Biochemist: The target is a choloylglycine hydrolase/NAAA C-terminal domain-containing protein.

Target sequence: MCTRVLNNLNRKYIATARNMDWMFPLPTSLFTFDKGLNKIGMPISDNKKDNEKALKWCSKYASVVAMVGDEQSGWASSDGMNSMGLAANVLYDCNATYAKDQPCKEGQLSVLRWVQYVLDNFVFVKEVVSEFEQQKIELVSADVPNSDGKPATLHLSVSDVTGNSAIIEVYNGQFYIHSKDEYVVMTNDPSYDQQLKIDAYWKWQWSDENIAASHTIPGGPFSADRFERALFYISHMNAPTSHDEALAQAKSVVANACVPLGYNVQMTESPNISNTLWTTLVNHSEQKYYFSNARTANTIWVDLHTFDFNEPVKCLDMVTISSDNQVINNSYEGQVNELLTPVLDPYSPNLFIPDEICRIGA

Starting minibinder: MEFDFDEDDALDFPKDVFKEIFELFKKSIGNKDLTFDEVRSNLELTIDFMSMVADFLEKNKDKFSKFEQKFLKYIFRNDFRF

Co-folded model of the target and the binder:
């Protein structure tokens, strides 16, 4: 379960907030990537033909990304922002389906690298929409890192510095795009078209001003209810007059969609209760990326405007699972730019697919 | 349904309106034997029924007093729990 909210009530002060909800702890680290990094869209394979099929690009923009996983289980780019103020988020979508063996596609992209591809290449929502409308990328299924083989069925939301929004779903390997400025909320299921029909019912429920003093907002923990509750609140706020107010409004709306720690309504042998693990906020125009671990009261941020990219890729661990399977929640506060330390780029082809390999595969 | 009027005749009004809407819904989809439990278990039927409730109450609002309009709208806010 997850919730994303775009605050575009005042186009001068754009904010995006996102809750990450999951059934068990996920290892999570903040990564910073410079521009001009070579990337590969799939994990490196011993089979040269597989590496030839993988999408390849050079990053045009720097980014900060909340990465789920570790070196052993692999890395998923789940949420992030680039140096031009584009935000991208992937949320769980149990209805997502991927095609197998589509020979007319231009390159393969792991669903775990989808956010990274978007943040590396685009500035505006319109550009992202144009790219995926072409249907040239094969999005490839992968498992959620550290989740015992659970498939990463995902959909994408994007928002930019101008306050534009798009939602991108995947069915049978085809991208279905919903792009309107009023599409400010994304949760999980049902499909976005079905959720818009549910929303029309609730808009009718709320249209009678004589009932407003005693109105009912959908209070359930289910995805459709969280969608309607978040949308109701963000739609009925005064326009913000500062970046701080826009961020605070977005934060308050996703807090209302939060699943509290230790919440468990089912005491069965197969409990599927998600809890909010962390929350992110984006200040699009100032390029500040905020992260709040649910296990601490603290908030941290990375400021891309002042970040020193003269170093290689950098990382700060927020949640780790130790060698004895103990969950470690690191407790930082404030701006963490100077706490990130160099690591190898987990998506680089250079050390594992040199130019000779590509030449040999030809 | 969590809201039951069977024990109190003074509360039969919402049940009568619900029955009328549901009969119209069964006609609209061509299935006279459809049960409400089947609607609640099928997302597309649930969405279509939500739309039918809204359309019926809006089109027929002049047949109800202002109090009755508010009461029906309030009761049917939880229409997926009937």
């Amino acid at each position: 379960m997850c919730t994303r909210v775009l605050n575009n009530l005042n186009r001068k002060y754009i904010a995006t907030a996102r809750n990450m909800d999951w059934m068990f702890p996920l290892p999570t680290s903040l990564f910073t990537f410079d521009k001009g990094l070579n990337k590969i869209g799939m994990p490196i394979s011993d089979n040269k033909k597989d590496n030839e099929k993988a999408l390849k690009w050079c990053s045009k923009y720097a980014s900060v990304v909340a990465m789920v996983g570790d070196e052993q289980s692999g890395w998923a780019s789940s949420d992030g922002m680039n140096s031009m103020g584009l935000a991208a988020n992937v949320l769980y979508d149990c209805n997502a389906t991927y095609a197998k063996d589509q020979p007319c596609k231009e390159g393969q992209l792991s669903v775990l690298r989808w956010v990274q591809y978007v943040l590396d290449n685009f500035v505006f929502v319109k550009e992202v929409v144009s790219e995926f409308e072409q249907q040239k990328i094969e999005l490839v299924s992968a498992d959620v890192p550290n989740s015992d083989g659970k498939p990463a069925t995902l959909h994408l939301s994007v928002s930019d510095v101008t306050g534009n929004s798009a939602i991108i779903e995947v069915y049978n390997g085809q991208f279905y795009i919903h792009s309107k400025d009023e599409y400010v909320v994304m949760t999980n299921d049902p499909s976005y078209d079905q959720q818009l029909k549910i929303d029309a019912y609730w808009k009718w429920q709320w249209s009678d001003e004589n009932i407003a003093a005693s109105h009912t907002i959908p209070g359930g923990p289910f995805s459709a209810d969280r969608f309607e509750r978040a949308l109701f609140y963000i739609s009925h706020m005064n326009a913000p007059t500062s970046h701080d107010e826009a961020l605070a409004q977005a934060k308050s709306v996703v807090a209302n969609a939060c699943v509290p720690l230790g919440y468990n309504v089912q005491m069965t042998e197969s409990p599927n209760i998600s809890n909010t693990l962390w929350t992110t906020l984006v200040n699009h125009s100032e390029q500040k990326y905020y992260f709040s671990n649910a296990r601490t009261a603290n908030t941290i941020w990375v400021d891309l405007h002042t970040f020193d990219f003269n170093e290689p890729v950098k990382c700060l661990d927020m949640v780790t699972i130790s060698s004895d399977n103990q969950v470690i929640n690191n407790s930082y506060e404030g701006q963490v730019n100077e706490l990130l330390t160099p690591v190898l780029d987990p998506y680089s082809p250079n050390l594992f697919i040199p130019d000779e390999i590509c030449r040999i595969g030809a | 349904m969590e809201f039951d009027f069977d024990e109190d005749d003074a509360l039969d009004f919402p049940k009568d309106v619900f029955k009328e809407i549901f009969e119209l819904f069964k006609k609209s989809i061509g299935n006279k034997d459809l049960t409400f439990d089947e609607v609640r278990s099928n997302l597309e039927l649930t969405i279509d029924f939500m739309s039918m409730v809204a359309d019926f109450l809006e089109k027929n609002k002049d047949k109800f007093s202002k109090f009755e309009q508010k009461f029906l709208k309030y009761i049917f806010r939880n229409d997926f729990r009937f």

Structural biologist: All the structures and binding effects we discuss are computed predictions, not laboratory measurements.

Biochemist: Can the binder mutation A54G be regarded as beneficial for engaging the target?

Structural biologist: No, it is predicted to be detrimental. A54, in the binder's fourth helix, rests against target W204, and with glycine there the complex has no reliable placement. Losing the methyl group probably removes a small hydrophobic contact and loosens the helix. The starting design remains the parent.

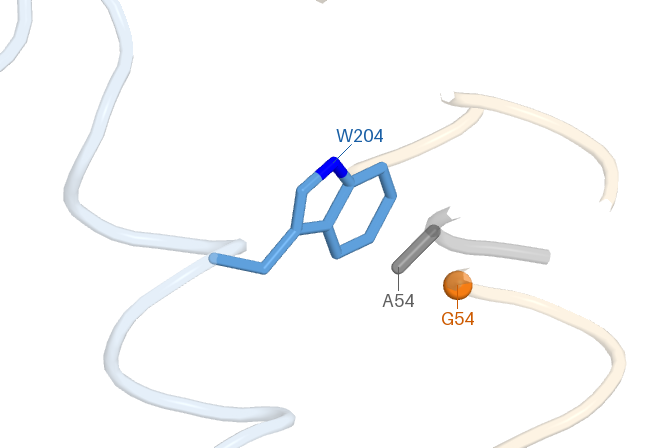
A54G is shown beside target W204, with the old side chain gray, the new one orange and target residues blue. The close-ups each come from a single predicted structure, whose polar contacts are dashed; the discussion ignores those that don't recur across predictions.

Biochemist: Does L43R cost us anything in binding?

Structural biologist: Yes, predicted binding is lost. L43, earlier in the same helix, lies against target P190, and the arginine variant finds no convincing pose. In this arrangement, a nonpolar side chain seems to suit the proline ring better than a charged one.

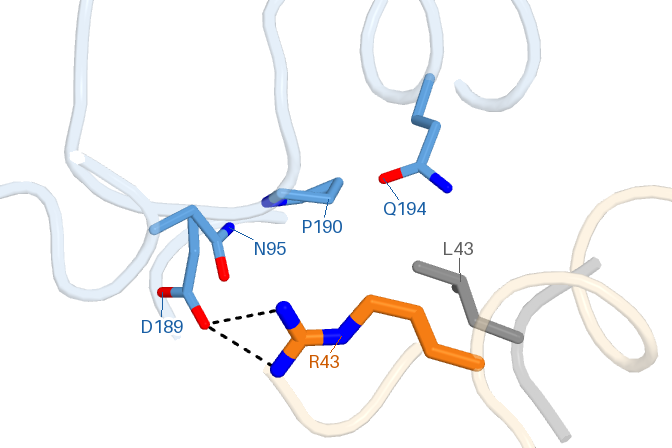
L43R is shown with target N95, D189, P190 and Q194.

Biochemist: Does K70E compromise binding relative to the parent?

Structural biologist: Yes, the prediction says it does. K70, in the binder's fifth helix, only grazes target D208, yet the variant's placement becomes uncertain. Putting a negative charge near that aspartate may cause repulsion, so we keep lysine.

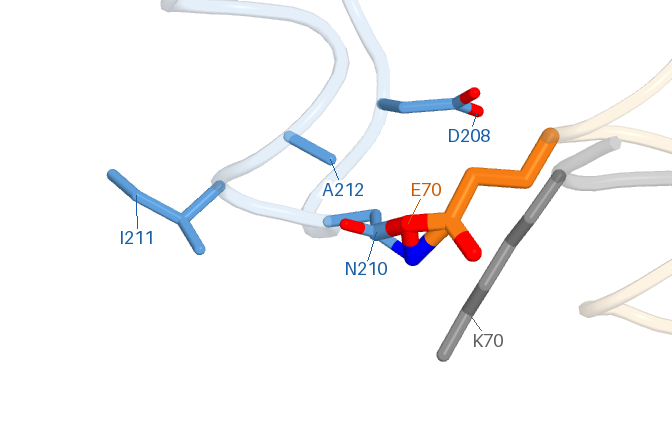
K70E is shown with target D208, N210, I211 and A212.

Biochemist: How would you rate L57M?

Structural biologist: Strongly beneficial in the prediction, and it becomes the parent. Both side chains, in helix four, contact target W204, but flexible methionine may fit the indole ring more comfortably than branched leucine. The binder also shifts. Its I47 reaches target P190, its D48 forms a salt bridge with target K197, and its S51 settles against that same lysine. Meanwhile, binder L43 leaves P190 and binder A54 loses its packing with W204. The gain may owe much to this repositioning.

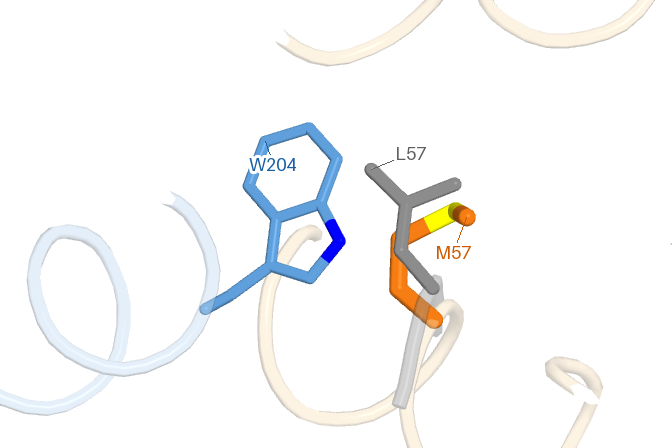
L57M is shown at target W204, with the old binder laid onto the new pose.

Biochemist: Can the next step, M50L/S51D/K73L, be regarded as beneficial?

Structural biologist: No, it is predicted to be severely detrimental, with no dependable pose. In the parent, M50 nestles against target I198 and Y201, and S51 against target K197. K73, in helix five, lies along target W204 and Q205 and hydrogen-bonds to the W204 backbone and to target S207. Leucine cannot make those side-chain hydrogen bonds, which makes K73L a suspect, but this step cannot separate the mutations. None is kept.

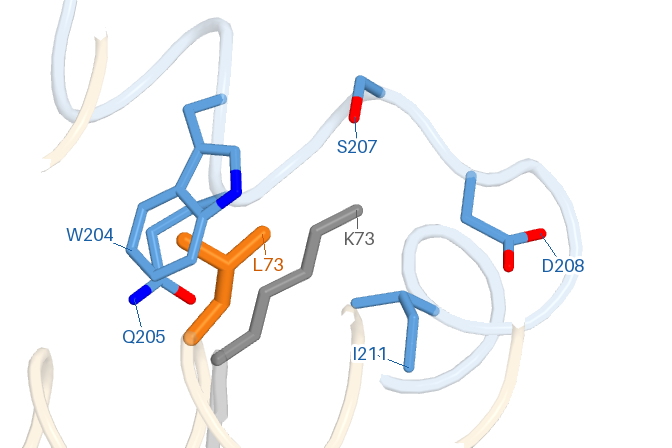
K73L is shown with target W204, Q205, S207, D208 and I211, with the variant laid onto the parent's pose.

Biochemist: Does A54G cost us anything now that the parent carries M57?

Structural biologist: Yes, a great deal of predicted binding is lost. A54 now sits against target A200, whereas glycine only brushes A200, Y201 and W204. A salt bridge appears between binder K66 and target E209, but it does not compensate. With these neighbors, the methyl group apparently fills useful space, and alanine stays.

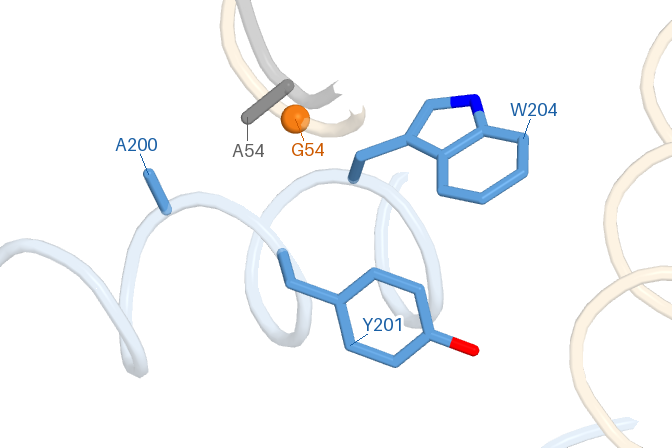
A54G is shown with target A200, Y201 and W204.

Biochemist: Does E58Q compromise binding?

Structural biologist: No, it is predicted to roughly match the parent. Neither glutamate nor glutamine at this helix-four position keeps steady contact with the target, so the charge seems to matter little. The parent is unchanged.

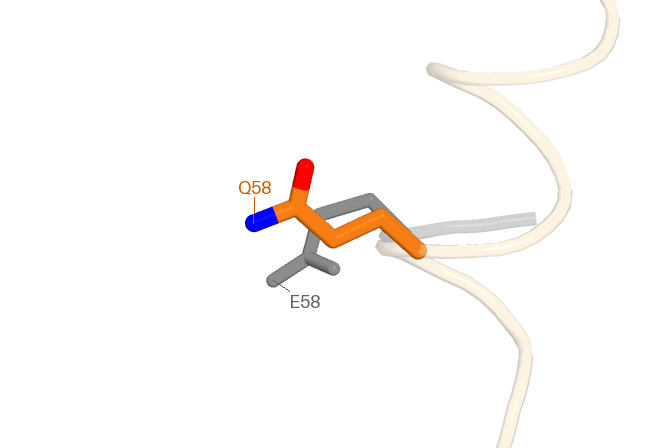
E58Q is shown, with no target residue close enough to be drawn.

Biochemist: What is your rating of F56Y?

Structural biologist: Harmful, most likely, going by the prediction. Neither ring at this helix-four position has a lasting contact with the target, so the contacts don't explain the loss. We keep phenylalanine.

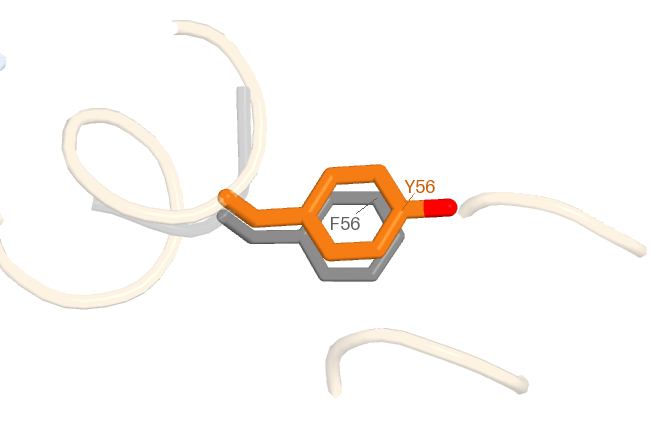
F56Y is shown, with no target residue near enough to appear.

Biochemist: Can S51G/A54G/Q69R be regarded as beneficial?

Structural biologist: Yes, it is predicted to be beneficial, and all three mutations pass into the parent. Where S51 leaned on target K197, G51 makes a backbone-to-backbone hydrogen bond with it. G54 again trades alanine's packing against target A200 for light contact with A200, Y201 and W204. In helix five, Q69 had no steady partner, while R69 forms a salt bridge with target D208.

The glycines may let helix four approach more closely, and arginine complements the acidic loop, but no single mutation can take the credit. Since A54G alone is unfavorable, its effect seems either to depend on the others or to be outweighed by them.

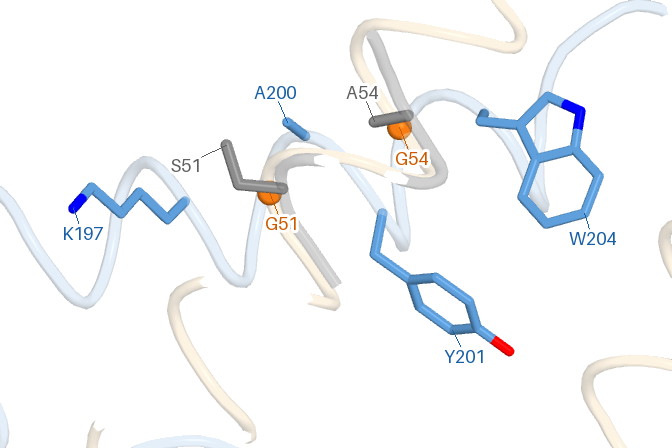
A54G and S51G are shown with target K197, A200, Y201 and W204.

Biochemist: Does G51Y/L72W/R77Y cost us anything?

Structural biologist: Yes, the predicted loss is large, and the binder has no credible placement. In the parent, G51 has its backbone bond with target K197, L72 presses on target W204, and R77 lies against and hydrogen-bonds to target Q205 and T216. Bulky aromatic rings could crowd these sites, and R77Y also removes a long, flexible hydrogen-bond donor. We can't tell which matters most, and the parent stands.

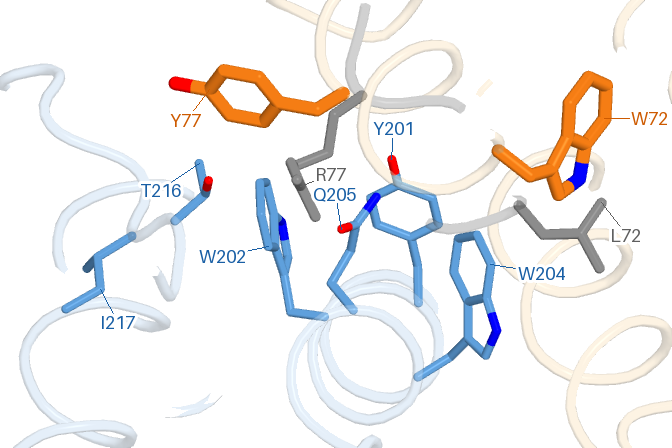
R77Y and L72W are shown with target Y201, W202, W204, Q205, T216 and I217.

Biochemist: Does M57V compromise binding?

Structural biologist: Yes, it badly compromises predicted binding. M57 lies against target W204, and valine leaves the pose unresolved. Valine is shorter, branches near the backbone and is less suited to helices. Together with the leucine result, this suggests the position needs reach and flexibility as well as hydrophobicity. Methionine stays.

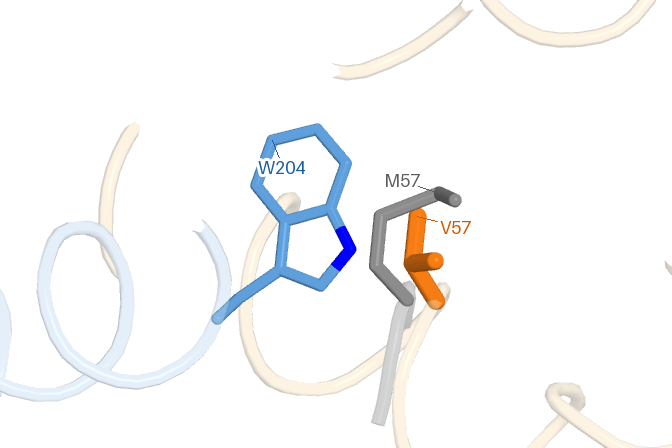
M57V is shown beside target W204.

Biochemist: How would you rate L43R on the present parent?

Structural biologist: Beneficial, most likely: predicted binding improves, and this becomes the parent. Here L43 has no steady target contact, while R43 forms a salt bridge with target D189, although binder F76 loses its packing against target Y201. In the starting design, the same mutation replaced a leucine that was touching target P190. With that contact already gone, arginine presumably has little to sacrifice and an acidic partner within reach.

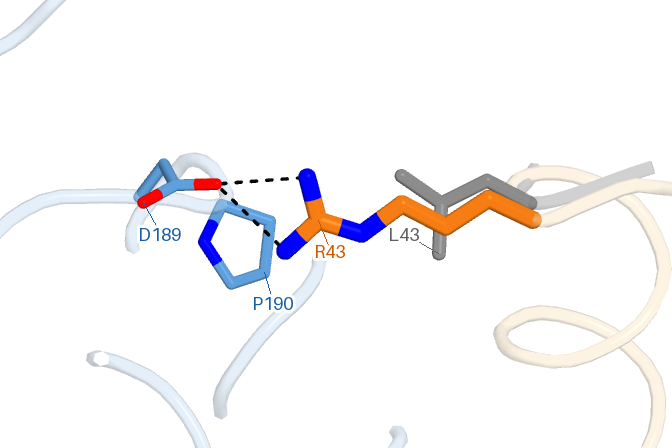
L43R is shown with target D189 and P190.

Biochemist: Can R77H be regarded as beneficial?

Structural biologist: No, it is predicted to be detrimental. R77, in helix five, hydrogen-bonds to target Q205 and lies against both Q205 and T216. Histidine touches and hydrogen-bonds to T216 but loses Q205. It is probably too short to span both, so arginine stays.

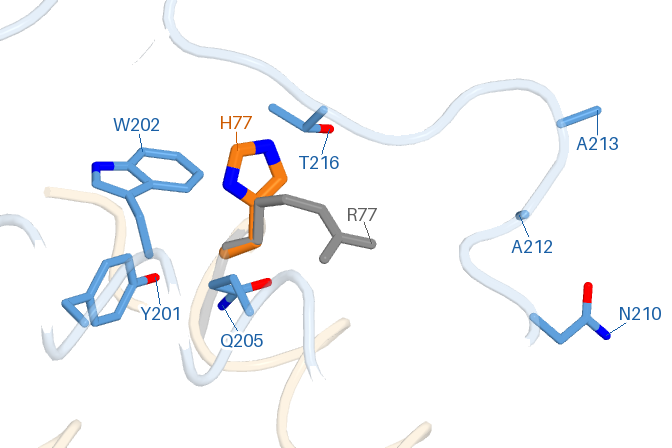
R77H is shown with target Y201, W202, Q205, N210, A212, A213 and T216.

Biochemist: Which design comes out best overall?

Structural biologist: The one carrying L43R/S51G/A54G/L57M/Q69R. It is predicted to bind far better than the start, with a confidently modelled interface.

Final sequence: MEFDFDEDDALDFPKDVFKEIFELFKKSIGNKDLTFDEVRSNRELTIDFMGMVGDFMEKNKDKFSKFERKFLKYIFRNDFRF

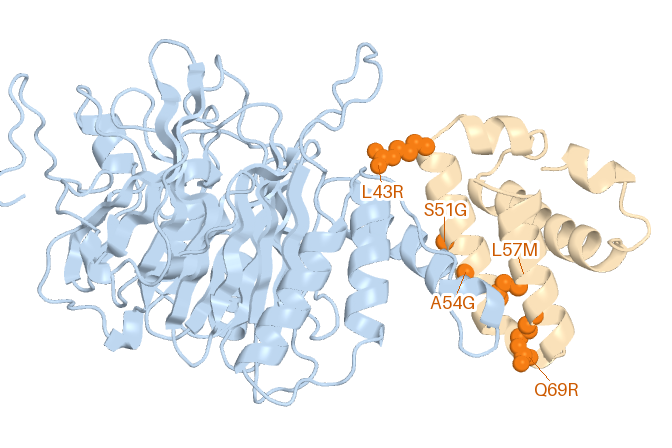
The whole final complex is shown with the target pale blue, the binder pale orange and the side chains that differ from the start as orange spheres.

Biochemist: What does this target want from a binder?

Structural biologist: The predictions favor hydrophobic cover for the target helix bearing I198, Y201 and W204. Binder V53, M57, L72 and F76 gather around W204, with methionine the best residue tried at 57. Binder M50, V53 and F82 meet Y201, while binder I47 spans target P190, Q194, K197 and I198.

Around that core, they favor complementary charges and long hydrogen-bond donors: binder R43 for target D189 once the pose allows it, binder D48 for target K197, binder K73 for the target's W204 backbone and S207, and binder R77 for target Q205. Glycines at binder positions 51 and 54 are favored as a set with R69.

In the binder, the predictions argue against A54G alone, valine at 57, histidine at 77, glutamate at 70 and tyrosine at 56. They also disfavor M50L/S51D/K73L and the bulky G51Y/L72W/R77Y as combinations. And as L43R shows, a mutation disfavored in one design can be worth revisiting after the pose shifts.